# A nanobody against a DUF2087 domain from Eubacteriales

The nanobody covered a mostly helical, charge-rich surface and its neighbouring loops on a DUF2087 domain-containing protein from Eubacteriales. All structures and outcomes here came from computational prediction, not from binding measurements.

Target: MDDREKLQRYLTEDGLLKQYPSKKPLRMLALARIAEHFEMGRKYTEKEVNEIIRGSQTFSDHELIRRELFTYGFLGRLRDGSSYWREKKGVE

Starting nanobody: EVQLVESGGGLVQAGGSLRLFCAASGFTVSDYLVAWLRQAPGKRREWVALIAESGSTHYADSVKDRFTISRDNAKNTVSLQMNSLKPEDTAIYFCARRSEKEKTLWGQGTQVTVSS

Numbering is sequential along each chain, rather than by an antibody scheme. Initially, the nanobody's CDR1 and CDR2 met the target helix bearing Glu51 and Arg54, CDR3 reached target Leu16 and Gly55, and the framework lay against target Asp14, His37 and Glu39. Each nanobody mutant was compared with the working design, the best up to that point.

## The CDRs along the Glu51 helix

In T57Q/R98M, CDR2's Thr57 had grazed target Arg42, while CDR3's Arg98 had packed against target Leu16 and hydrogen-bonded to the Gly55 backbone. The pair gave a predicted gain and became the working design. Gln57 remained peripheral, and Met98 lay against target Leu16 and Gly55, a nonpolar patch that may suit an uncharged chain.

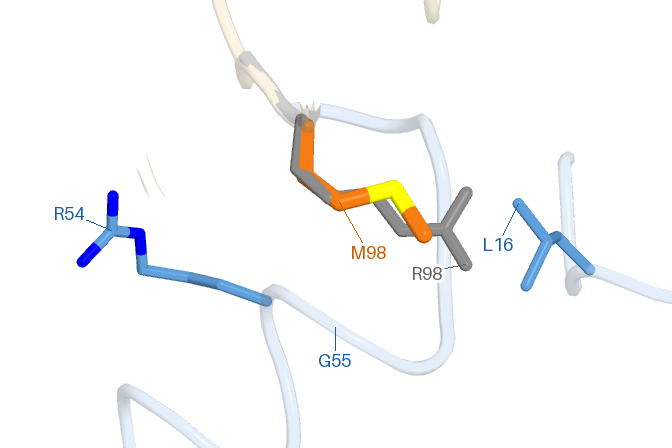
R98M beside target Leu16, Arg54 and Gly55, with the old side chain gray, the new one orange and target residues blue. These views use one predicted model apiece and draw its polar contacts as dashes; the text follows the consensus of the predictions, so the two can differ.

L50H replaced a CDR2 leucine that brushed target Glu51, Ile52 and Gly55. The predicted loss was large, and no reliable pose emerged. A rigid, polar ring may fit poorly in this space.

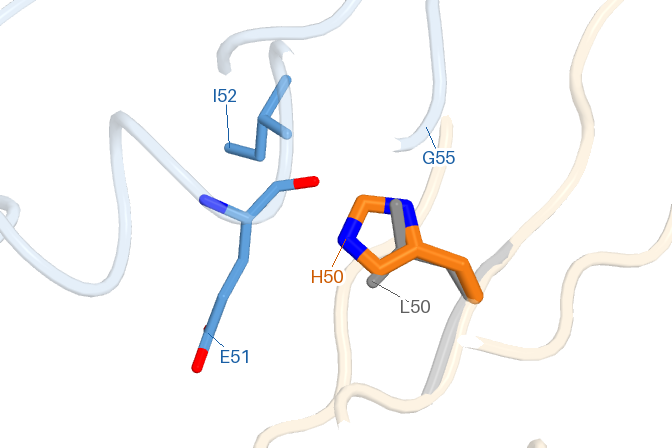
L50H laid onto the earlier pose, near target Glu51, Ile52 and Gly55.

L33E/S56H changed CDR1's Leu33, which rested on target Glu51 and Arg54, and CDR2's Ser56, which skimmed Glu51. It was predicted to be strongly deleterious, with no dependable placement. Repulsion between the new glutamate and target Glu51 is plausible, though neither mutation was isolated.

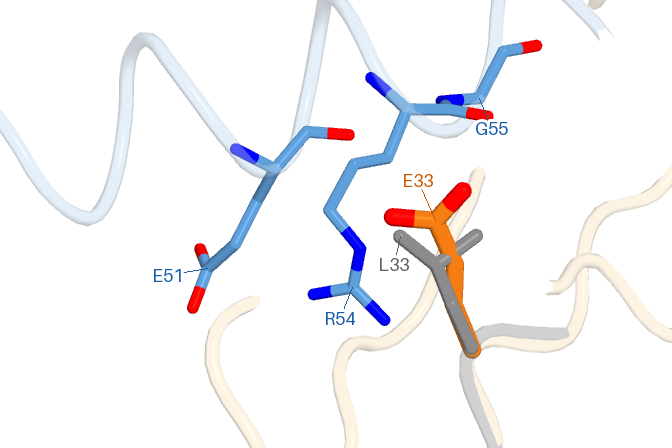
L33E laid onto the earlier pose, near target Glu51, Arg54 and Gly55.

S56N changed that same serine at the edge of target Glu51. It was predicted to be neutral and was not kept. Asn56 packed against the glutamate and hydrogen-bonded to it, but an exposed bond may gain little over bonding to water.

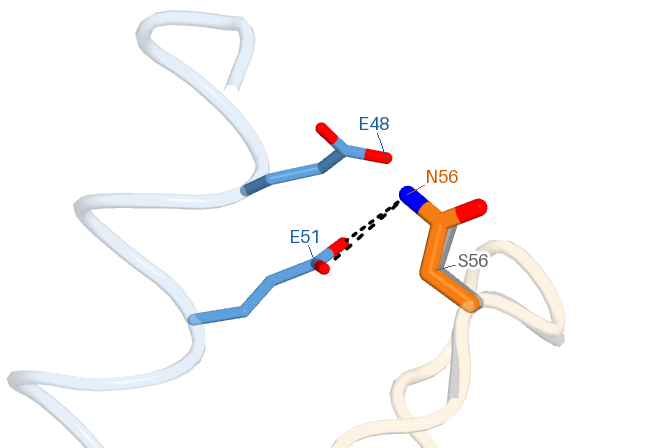
S56N with target Glu48 and Glu51.

L33G/S99T removed the leucine side chain from target Glu51 and Arg54 and altered a CDR3 serine that just reached target Thr58. A large predicted loss followed, leaving the pose uncertain. Glycine may have cost packing and loosened CDR1, although the threonine could have contributed.

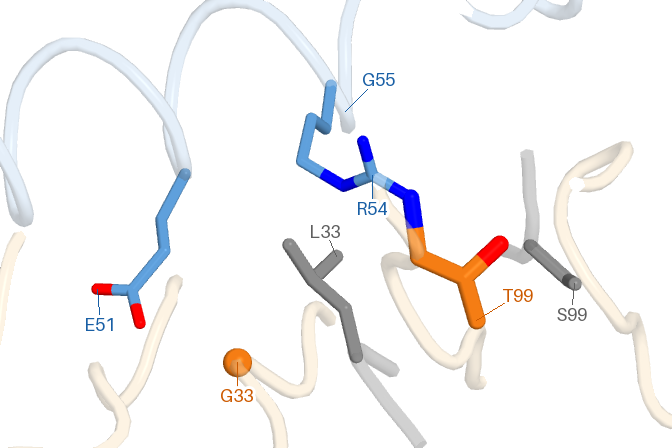
L33G/S99T, with target Glu51, Arg54 and Gly55 drawn.

V34I/M98R changed CDR1's Val34, which had no stable target contact, and Met98, which lay on target Leu16 and Gly55. The result was a predicted loss. Ile34 also stayed clear of the target, while Arg98 met target Leu16 and bonded to the target's Gln57 backbone. This was consistent with a preference for methionine, without isolating it.

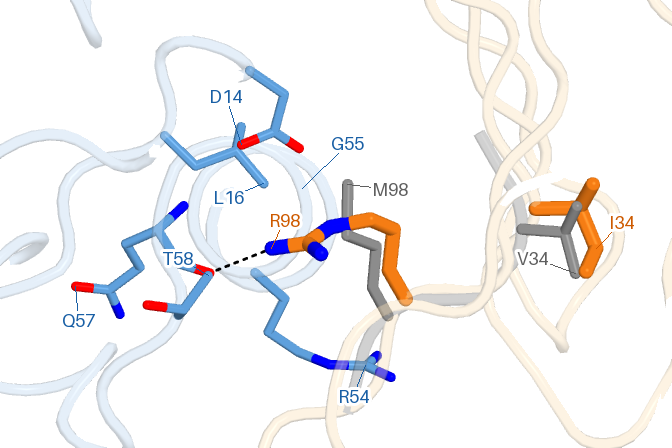
V34I/M98R, with target Asp14, Leu16, Arg54, Gly55, Gln57 and Thr58 drawn.

## CDR2 and the groove by Tyr44

S56N/H58F paired the asparagine substitution near target Glu51 with a change at His58, which had hydrogen-bonded to target Arg42 and Glu51 and packed against Tyr44, Glu48 and Ile52. It was predicted to be beneficial and was carried forward. Asn56 bonded to target Glu51, and Phe58 packed against all the histidine's former partners. Since S56N alone had been neutral, phenylalanine probably drove the gain, its nonpolar ring suiting the target's tyrosine, isoleucine and the carbon stems of its charged residues.

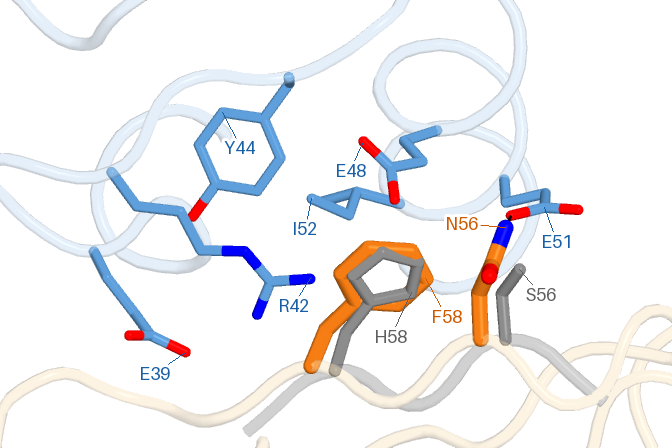
S56N/H58F with target Glu39, Arg42, Tyr44, Glu48, Glu51 and Ile52.

S54R/F58M replaced that ring and CDR2's Ser54, a hydrogen-bond partner of target Glu51. The predicted loss was severe, with no trustworthy pose. Arginine may have crowded the serine's site, or flexible methionine may have filled the groove poorly.

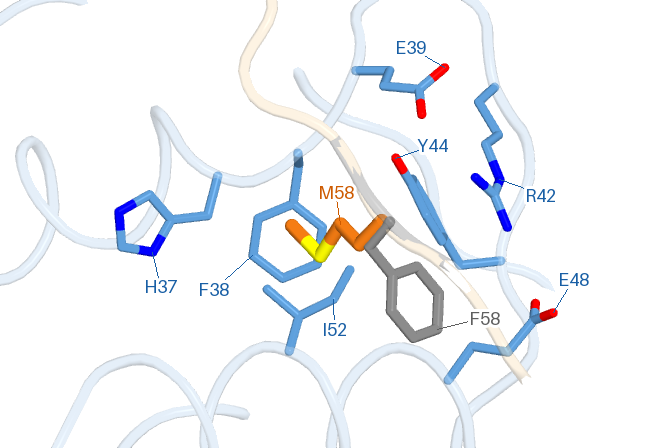
F58M laid onto the earlier pose, among target His37, Phe38, Glu39, Arg42, Tyr44, Glu48 and Ile52.

L33I/F58I put isoleucine in place of both Leu33, now resting on target Arg54, and the ring in the groove. This was predicted to be highly deleterious, and the binder could not be placed reliably. Shape probably mattered as well as hydrophobicity, at one or both sites.

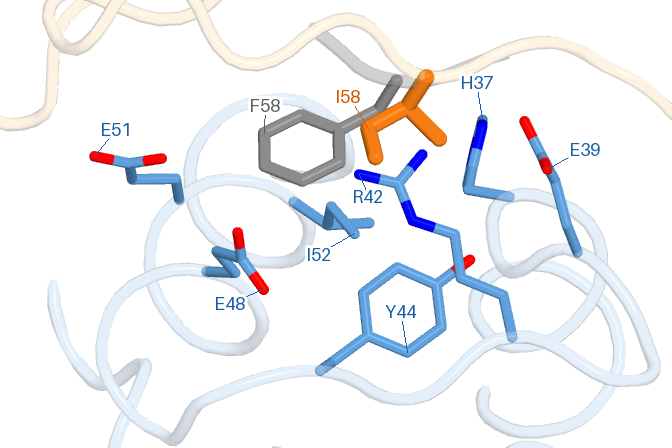
F58I among target His37, Glu39, Arg42, Tyr44, Glu48, Glu51 and Ile52.

Q57T reverted a residue that now made a backbone hydrogen bond to target Arg42. The prediction was essentially unchanged, and glutamine stayed. Threonine kept the bond, suggesting that this side chain mattered little and that R98M explained the earlier gain.

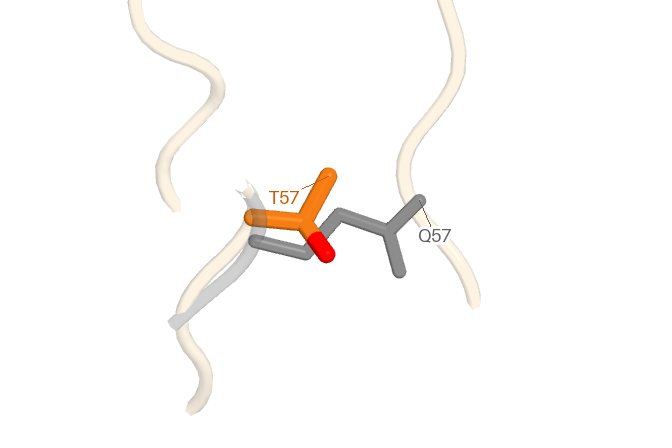
Q57T, with no target residue close enough to draw.

Y59N replaced a CDR2 tyrosine in glancing contact with target His37 and Glu39. It brought a predicted gain and joined the working design. Asn59 was just as peripheral, but framework Asp61 now packed against target Glu39 and Met40 and bonded to the Met40 backbone. The smaller residue may have let the framework settle closer.

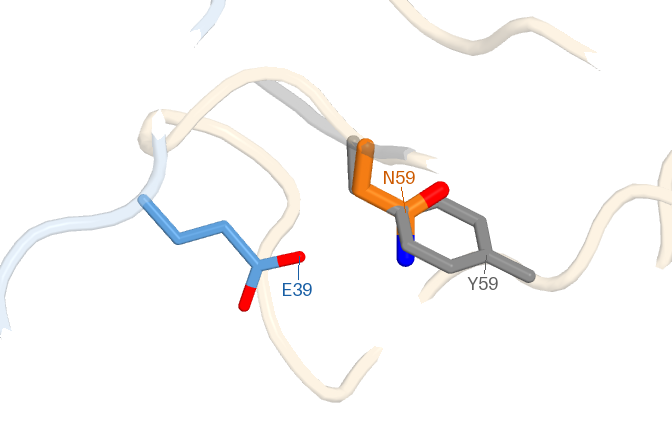
Y59N near target Glu39.

## CDR3 by Leu16 and the neighbouring CDRs

K103Y changed a CDR3 lysine with no lasting target contact. The mutation was predicted to be beneficial and was retained. Tyr103 packed against target Leu16 and hydrogen-bonded to the Gly55 backbone, apparently using both its nonpolar ring and its polar tip. Framework Arg44 also moved off target Arg33, a like charge, onto Thr12 and Glu13, while framework Arg45 gained a backbone bond to target Gly15.

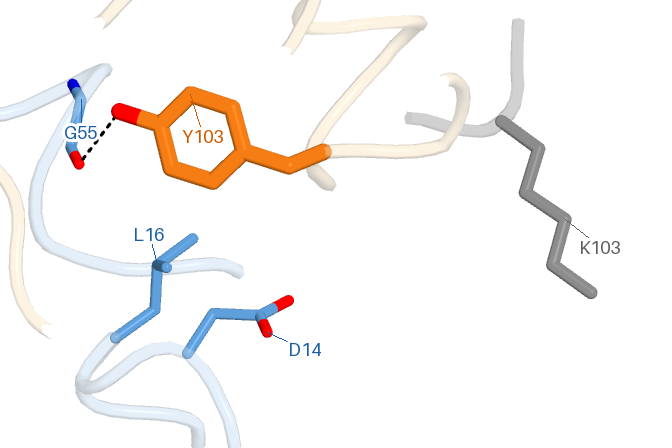
K103Y near target Asp14, Leu16 and Gly55, with the old binder laid onto the new pose.

Y103E exchanged that ring on target Leu16 and Gly55 for a carboxylate. The outcome was a predicted loss. Glu103 made no stable contact, and framework Arg44 left target Gln8, Leu11 and Thr12 to return to Arg33. Like lysine, glutamate probably suited the leucine patch poorly.

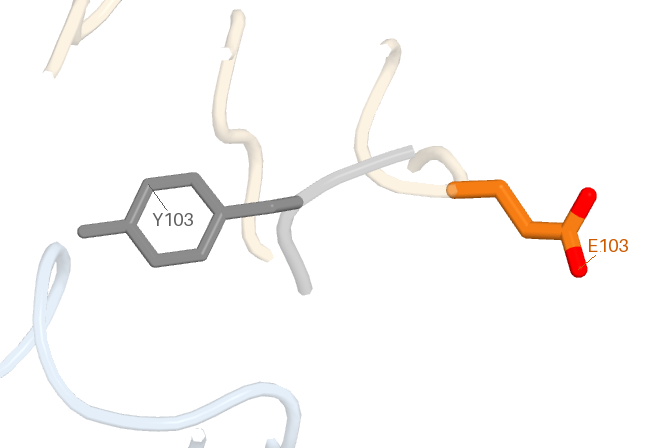
Y103E, with the old binder laid onto the new pose and no target residue near enough to draw.

A52I/Y103N altered the same tyrosine and CDR2's Ala52, which sat against target Glu51. It was predicted to be very deleterious and yielded no credible pose. Isoleucine may have crowded the helix while asparagine gave up the ring's packing, but their effects could not be separated.

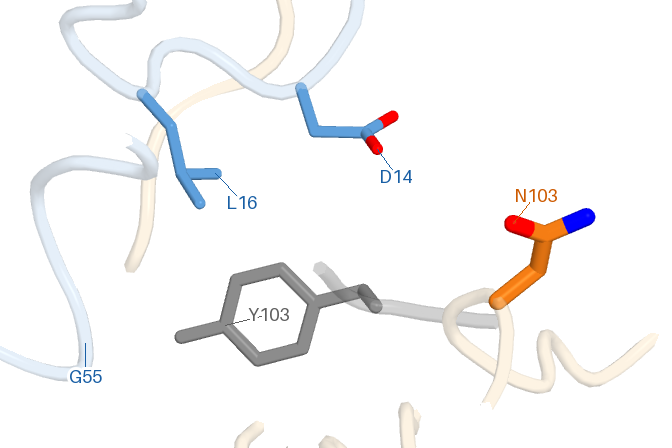
Y103N laid onto the earlier pose, near target Asp14, Leu16 and Gly55.

L33F enlarged the CDR1 leucine on target Arg54, and a predicted loss resulted. Phe33 touched more of the target, spanning Glu51, Arg54 and Gly55, but binder Asn56 lost its packing on target Glu48. The ring may have displaced CDR2, at a site seemingly matched to leucine's shape.

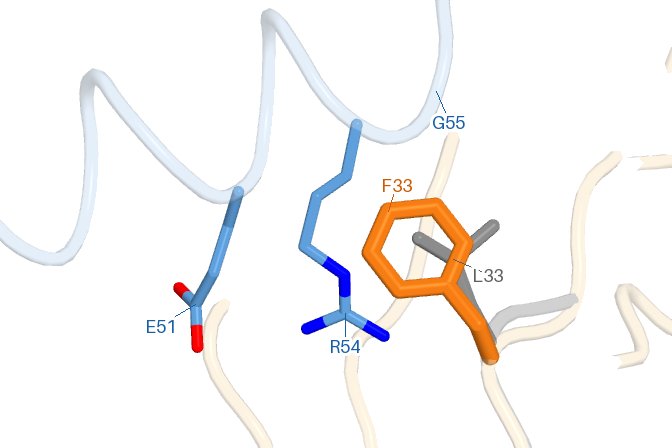
L33F with target Glu51, Arg54 and Gly55.

N59Y/K101N changed Asn59, at the fringe of target His37 and Glu39, and CDR3's Lys101, which lay on target Thr58 and Ser60. It was predicted to be deleterious. Tyr59 packed against target Glu39, Asn101 kept the lysine's partners, and binder Asn56 again left target Glu48. Undoing Y59N was the likelier cause, though K101N was not tested alone.

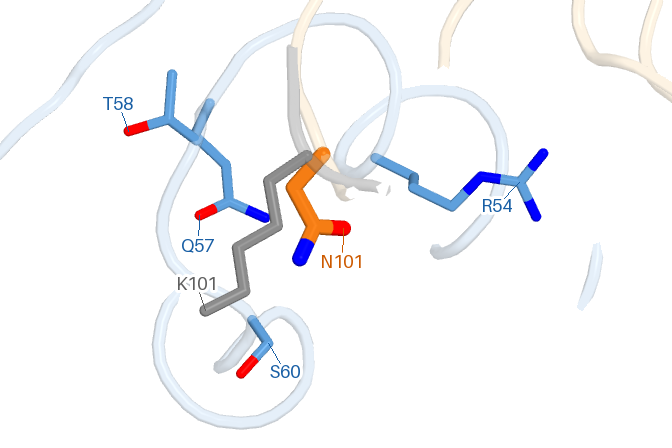
K101N with target Arg54, Gln57, Thr58 and Ser60.

## The interface as a whole

The best design carried S56N/T57Q/H58F/Y59N/R98M/K103Y. It showed a large predicted gain over the start, with a confidently modelled interface.

Final nanobody: EVQLVESGGGLVQAGGSLRLFCAASGFTVSDYLVAWLRQAPGKRREWVALIAESGNQFNADSVKDRFTISRDNAKNTVSLQMNSLKPEDTAIYFCARMSEKEYTLWGQGTQVTVSS

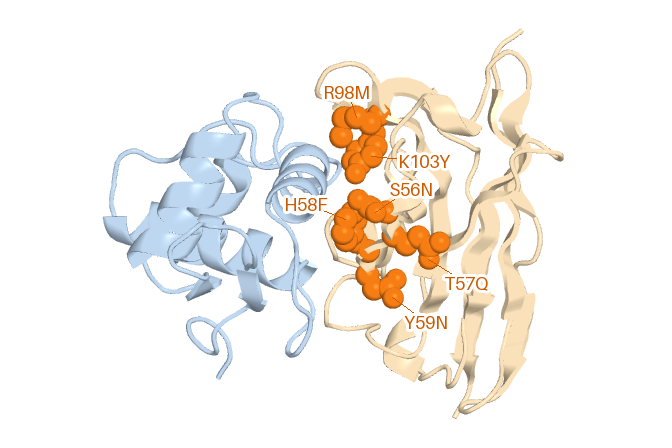
The final complex, with the target pale blue, the binder pale orange and side chains that differ from the start as orange spheres.

The predictions favored nonpolar packing within this charged surface: binder Phe58 in the groove by target Tyr44 and Ile52, and Tyr103, probably helped by Met98, over target Leu16 and Gly55. Along the target's Glu51 helix, they favored keeping binder Leu33 and Leu50 and, less certainly, small Ala52 and hydrogen-bonding Ser54. Asparagine did better than tyrosine at binder position 59, while the tested swaps at 57 and to Asn56 mattered little alone. Framework Arg44, Arg45, Trp47 and Asp61 also carried the modelled interface, but were never varied.

The predictions argued against charge at binder position 103, histidine at 50 and phenylalanine at 33. Losing the ring at 58 also looked risky, though it was only tried alongside other mutations. Added contacts alone did not ensure a predicted gain.